User: The target is a TetR family transcriptional regulator C-terminal domain-containing protein from Streptomyces.

Target sequence: MRGCPFLDAAAEYPDPDSAVHSCARDRKLLMLRLVTDLVTELGCREPAALAEQLVTLADGAAARARVLDDPEYGRHARAAAEILLDHARTGTG

Starting nanobody: QVKLQESGGGLVQPGGSLRLSCASSVPDLSKYVTGWYRQAPGKQRELVAGIFLAGLTIYADSVKGRFTISRDDAKNTVFLQMNSLTTEDTAVYYCNARQSSGDTYYNYWGQGTQVTVSS

Predicted structure:
């Protein structure tokens, strides 16, 4: 199982004032910024929106990998991310 | 103190393959945005490939389909498999890992490994 030690704990501690929830939220926002920087360096269009889509795919794949006991479920997120990245570099949008 | 150490560079003929490794002494590299960059003589350093989150990957157009980035979490190591090399791939290759935690921004670079594609 991969990820920040507190990433999955936020769903179990929904109180936004708890230290565990706050740490998980901060980790999510920091990763989003780093991914935004990465796609910006690559010259992708609309890097903030693309980064949001990429982190959403990754979080969904991680949740499904855990529940379905398929540690390679990330392959589906990678396939979808490829389409988004191709569009961001070659599309009109 | 060196946190990232690249290996696997060298001299290879056009059409050949190399596999670069980036061993990390920082714990849990999967929490980082990691990538391979390269710098050819007289050029700016450019992102070649990145791996982040649960194994999402991104590639520069110039290497897509030829290079594959991967991460082995048990070995805390990131790899770059480079196939179908051309002289345009000659450069020093650097491993990079970035993370923010609290008020601290971590941005680690390796020392680089030379890749030379030449007859």

Model: All structures and effects here come from computation, with none measured experimentally.

User: What do the binder mutations Ser30→Glu, Ala54→Tyr and Ser100→Val do, one in each CDR?

Model: Predicted binding is about the same, so the starting nanobody remains the working design. Tyr54 rests against target Ala58 and Ala62, where alanine made little contact, and Val100 adds target Leu34 to serine's contact with Leu30. Position 30 makes no lasting contact either way. The extra packing brings no evident gain.

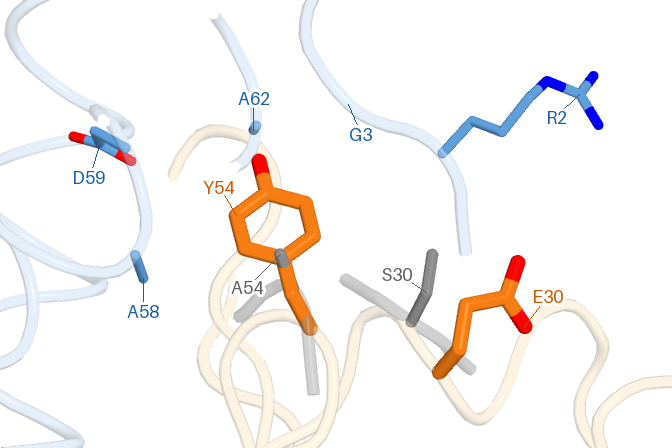
Ala54→Tyr and Ser30→Glu with target Ala58 and Ala62, showing old side chains in gray, new ones in orange and target residues in blue. Throughout, dashed lines are the polar contacts of just the one model drawn; the text goes by what most predictions agree on, which may be fewer bonds.

User: What about Lys31→Ser, Phe52→Gly and Ser101→Asn?

Model: The modelled interface deteriorates sharply, leaving no reliable binding pose. Binder Lys31 and Ser101 only graze the target, whereas Phe52 in CDR2 covers target Val35, Leu38 and Leu54. Losing that ring is a likely cause, though it is not tested alone.

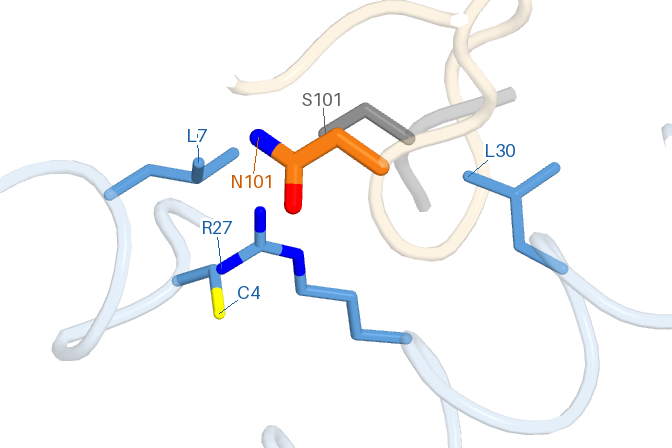
Ser101→Asn with target Arg27 and Leu30.

User: And Lys31→Leu, Ala54→Ser and Tyr105→Leu?

Model: Predicted binding is much weaker, and the binder cannot be placed with confidence. The original residues, one per CDR, only brush the target, so their contacts do not explain the loss.

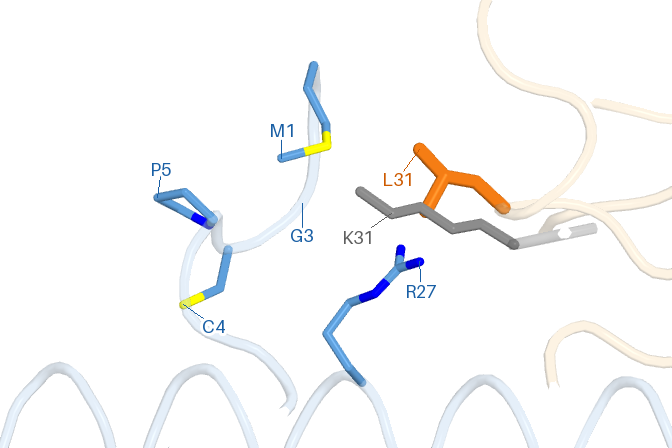
Lys31→Leu with target Cys4, Pro5 and Arg27.

User: How does Tyr105→Gln fare in CDR3?

Model: The predicted effect is neutral, and the mutation is not kept. A faint contact with target Leu34 gives way to one with Leu30, suggesting that the aromatic ring contributes little.

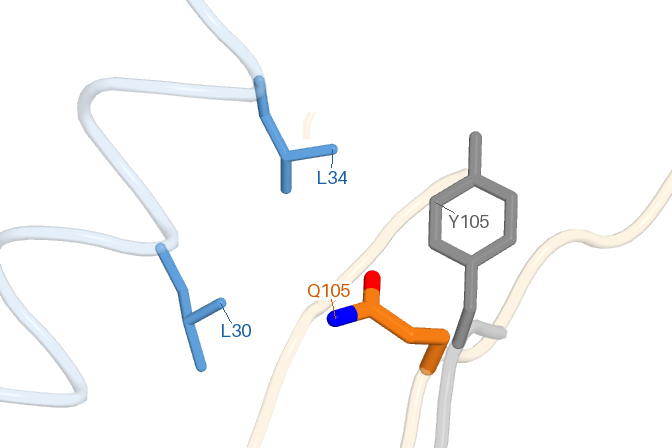
Tyr105→Gln with target Leu30 and Leu34.

User: What happens with Leu56→Trp in CDR2?

Model: This design is far inferior by the score and has no dependable pose. The leucine nestles among target Leu54, Ala58, Ala77 and Arg78, in a space probably too tight for tryptophan's double ring.

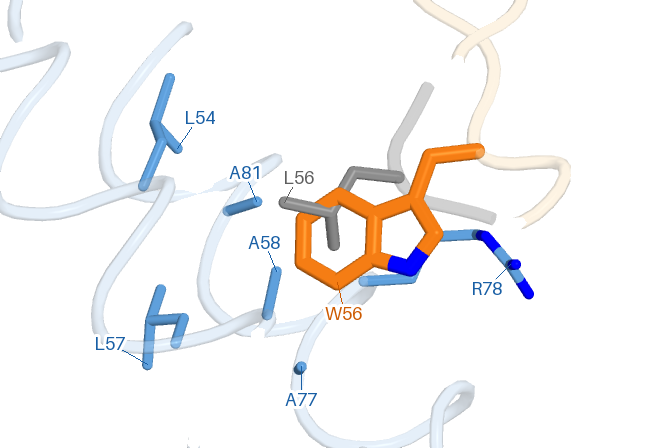
Leu56→Trp with target Leu54, Ala58, Ala77 and Arg78.

User: And Leu53→Ile, in the same loop?

Model: The modelled interaction gets weaker, so leucine stays. Isoleucine keeps target Met31 and Ala58 but loses Val55. Binder Leu56 and Ile58 also shed contacts, although Tyr105 gains target Arg33. Branching nearer the backbone may shift how CDR2 sits.

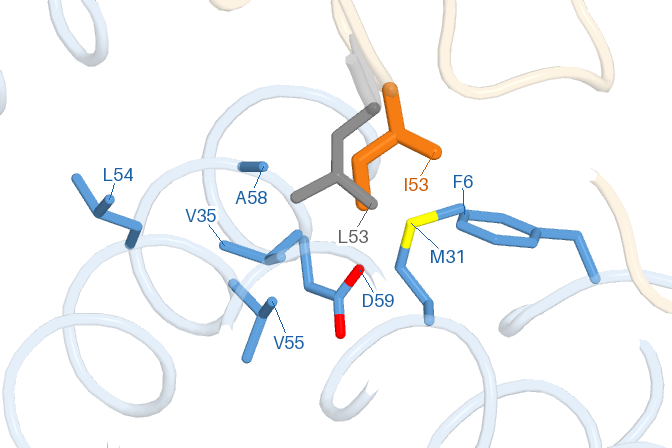
Leu53→Ile with target Met31, Val55 and Ala58.

User: What do Thr57→Glu, Ile58→Asp and Tyr59→Trp do together?

Model: The predicted effect is strongly negative, and no convincing complex emerges. Of these CDR2 residues, only Ile58 is well packed, against target Leu38, Val39, Leu42 and Leu85. Burying a charged aspartate there should be costly, but the other mutations may contribute.

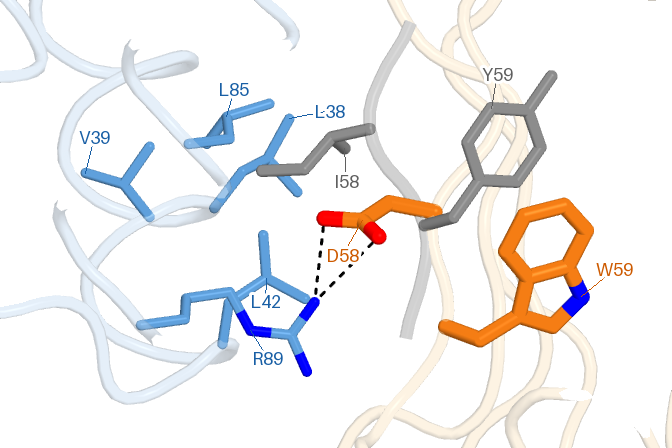
Ile58→Asp and Tyr59→Trp with target Leu38, Leu42 and Leu85.

User: What about Ile58→Leu alone?

Model: The modelled interface improves, making this the working design. Leucine retains target Leu38, Leu42 and Leu85 while losing Val39, and binder Leu56 loses target Ala58. Since no contact is added, a more comfortable hydrophobic fit is only an inference.

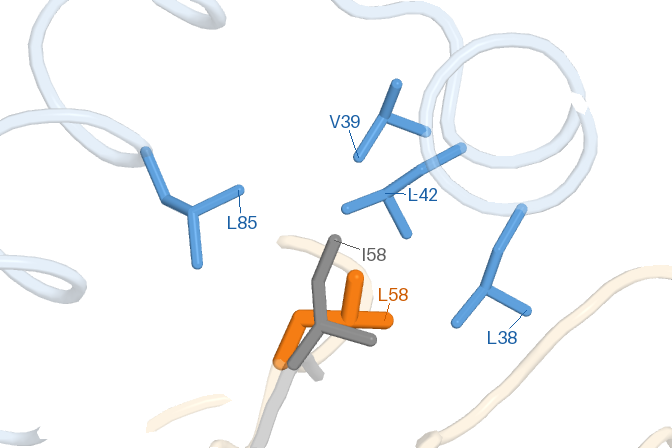
Ile58→Leu with target Leu38, Val39, Leu42 and Leu85.

User: How do Phe52→Gly, Leu53→Pro and Tyr105→Leu affect that design?

Model: Predicted binding is far weaker, with no trustworthy pose. Two CDR2 side chains that cover the target's hydrophobic surface around Met31, Val35 and Leu54 are replaced at once, and glycine and proline may also distort the loop. The individual effects cannot be separated.

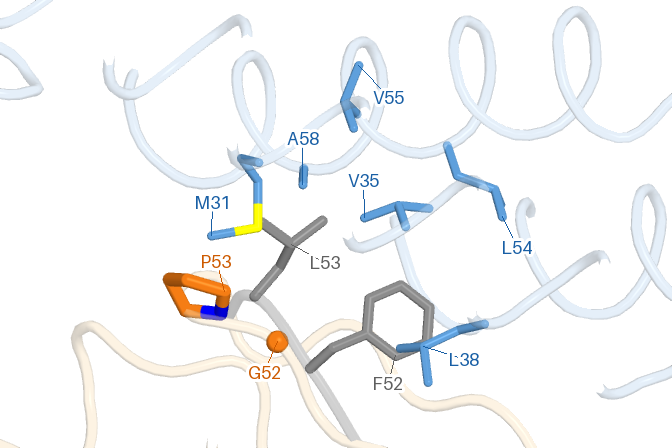
Leu53→Pro and Phe52→Gly with target Met31, Val35 and Leu54.

User: And Leu56→Pro?

Model: The modelled interaction gets much weaker, and the binder's placement becomes uncertain. Leucine here reaches target Leu54, Ala77, Arg78 and Ala81. Proline probably cannot fill that space, and it constrains the backbone too.

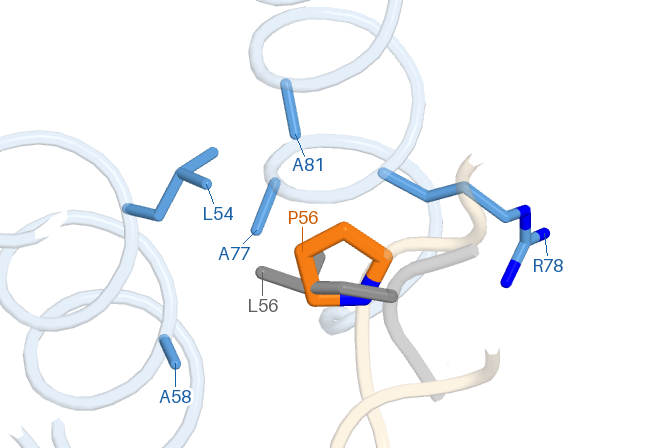
Leu56→Pro with target Leu54, Ala77, Arg78 and Ala81.

User: What comes of Leu53→Ala, Ser100→Pro and Gly102→Ile?

Model: The result is about level by the score, so the working design stands. In CDR3, Pro100 adds target Met31 and Leu34, and Ile102 reaches target Cys23 and Asp26. Meanwhile, Ala53 gives up most of leucine's packing, and binder Arg98 loses its salt bridge to target Glu41. Gains and losses may cancel.

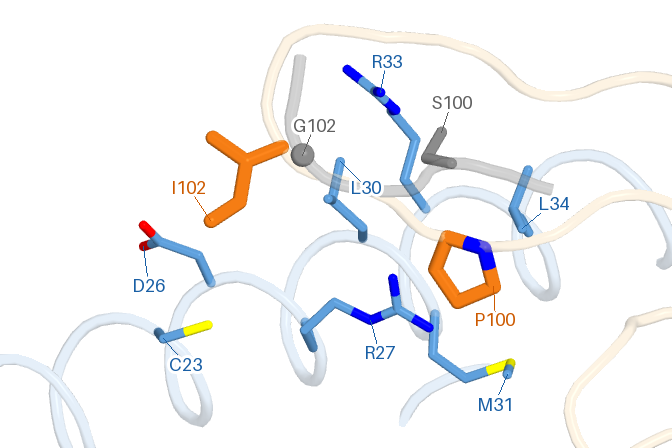
Ser100→Pro and Gly102→Ile with target Cys23, Asp26, Met31 and Leu34.

User: What does Ala54→Met do in CDR2?

Model: Predicted binding is stronger, and Met54 joins Leu58 in the working design. Alanine only grazes target Arg78, whereas methionine lies against target Ala58, Ala61, Ala62 and Gly74, with a backbone hydrogen bond to Arg78. Those small residues appear to leave a hollow that a long, flexible side chain can fill.

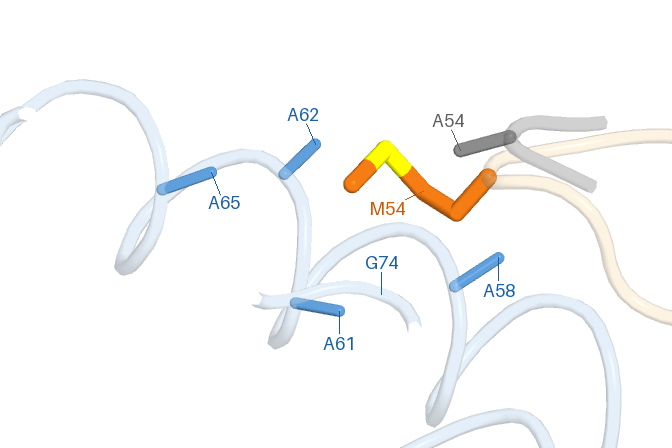
Ala54→Met with target Ala58, Ala61, Ala62 and Gly74.

User: How about Leu53→Glu, Leu56→Ile and Arg98→Glu?

Model: The predicted effect is positive, and all three enter the working design. Glu53 keeps target Met31 and forms a salt bridge with target Arg27, despite lying near the target's like-charged Asp59. Ile56 retains leucine's contacts except target Leu54. In CDR3, Glu98 trades the salt bridge to target Glu41 for packing against target Leu34. Glu41 also loses a hydrogen bond to binder Tyr37 and gains a backbone one with binder Leu47. The new salt bridge may help, but no mutation can be credited alone.

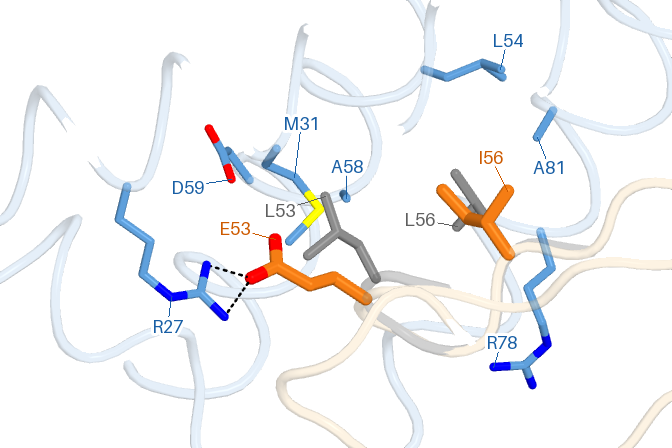
Leu56→Ile and Leu53→Glu with target Arg27, Met31, Asp59 and Arg78.

User: What is the effect of Leu58→Trp?

Model: The modelled interface deteriorates severely, with no credible pose. Leucine fits among target Leu38, Leu42 and Leu85, where tryptophan is probably too bulky.

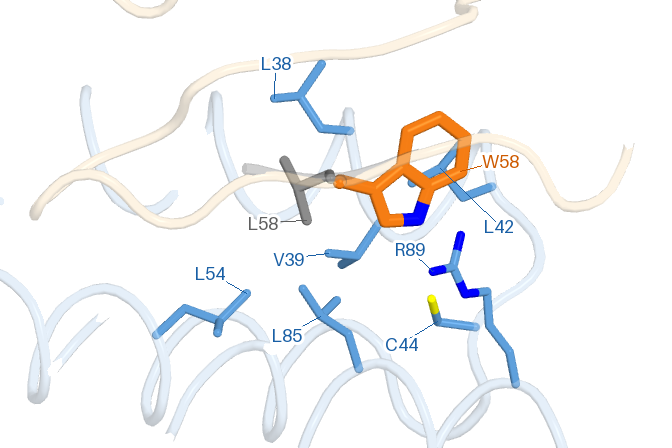
Leu58→Trp, laid onto the earlier design's pose, with target Leu38, Leu42 and Leu85.

User: And Ile56→Met?

Model: By the score, this design is far inferior. Methionine keeps target Ala77, Arg78 and Ala81 and swaps Ala58 for Leu54, which hardly explains so large a drop. The site may prefer a compact, branched side chain.

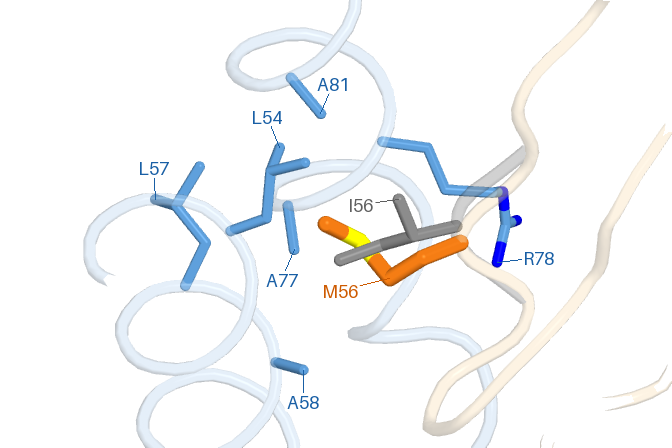
Ile56→Met with target Leu54, Ala58, Ala77 and Ala81.

User: What about Met54→Leu?

Model: The modelled interaction gets far weaker, so methionine stays. Leucine touches the same target residues and keeps the backbone hydrogen bond, while binder Ser101 gains a hydrogen bond to the backbone of target Gly3. The contacts do not account for this result.

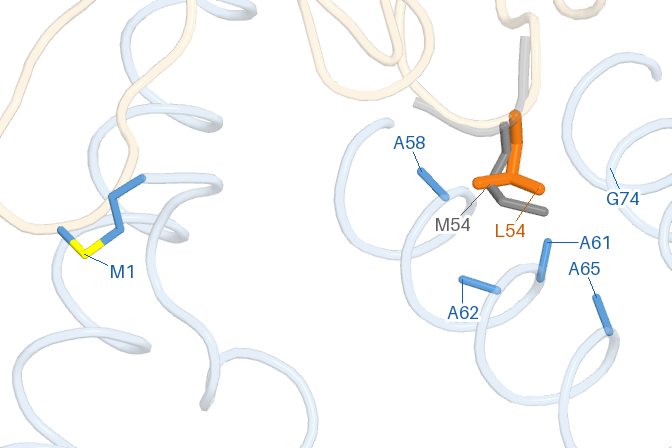
Met54→Leu with target Ala58, Ala61, Ala62 and Gly74.

User: Which design is best overall?

Model: It is the one carrying Leu53→Glu, Ala54→Met, Leu56→Ile, Ile58→Leu and Arg98→Glu. Its interface is modelled with confidence, and predicted binding is much stronger than at the start.

Its sequence is: QVKLQESGGGLVQPGGSLRLSCASSVPDLSKYVTGWYRQAPGKQRELVAGIFEMGITLYADSVKGRFTISRDDAKNTVFLQMNSLTTEDTAVYYCNAEQSSGDTYYNYWGQGTQVTVSS

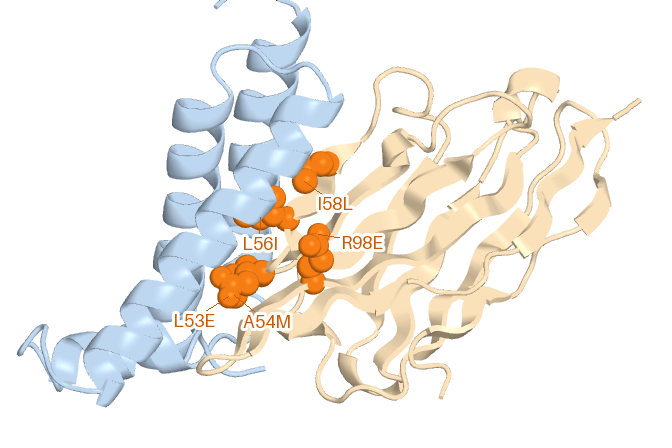
The whole final complex, with the target in pale blue, the binder in pale orange and side chains that differ from the start as orange spheres.

User: What does this target want from a binder?

Model: The predictions favor a largely hydrophobic CDR2 fitted closely to the target's helices: methionine at 54, leucine or isoleucine at 56, and leucine at 58. Phe52 looks worth keeping, although it is only ever replaced alongside other mutations. Binder Val33 and Leu47 extend this nonpolar surface.

Around it, the favored design pairs binder Glu53, Asp61 and Lys64 with target Arg27, Arg89 and Asp86, respectively, though none of these salt bridges is tested alone. CDR3 appears more tolerant of change.

The predictions disfavor tryptophan at 56 or 58, proline or methionine at 56, isoleucine at 53 and leucine at 54, and probably glycine at 52 and aspartate at 58. Side-chain shape in CDR2 seems to matter more than simply adding contacts.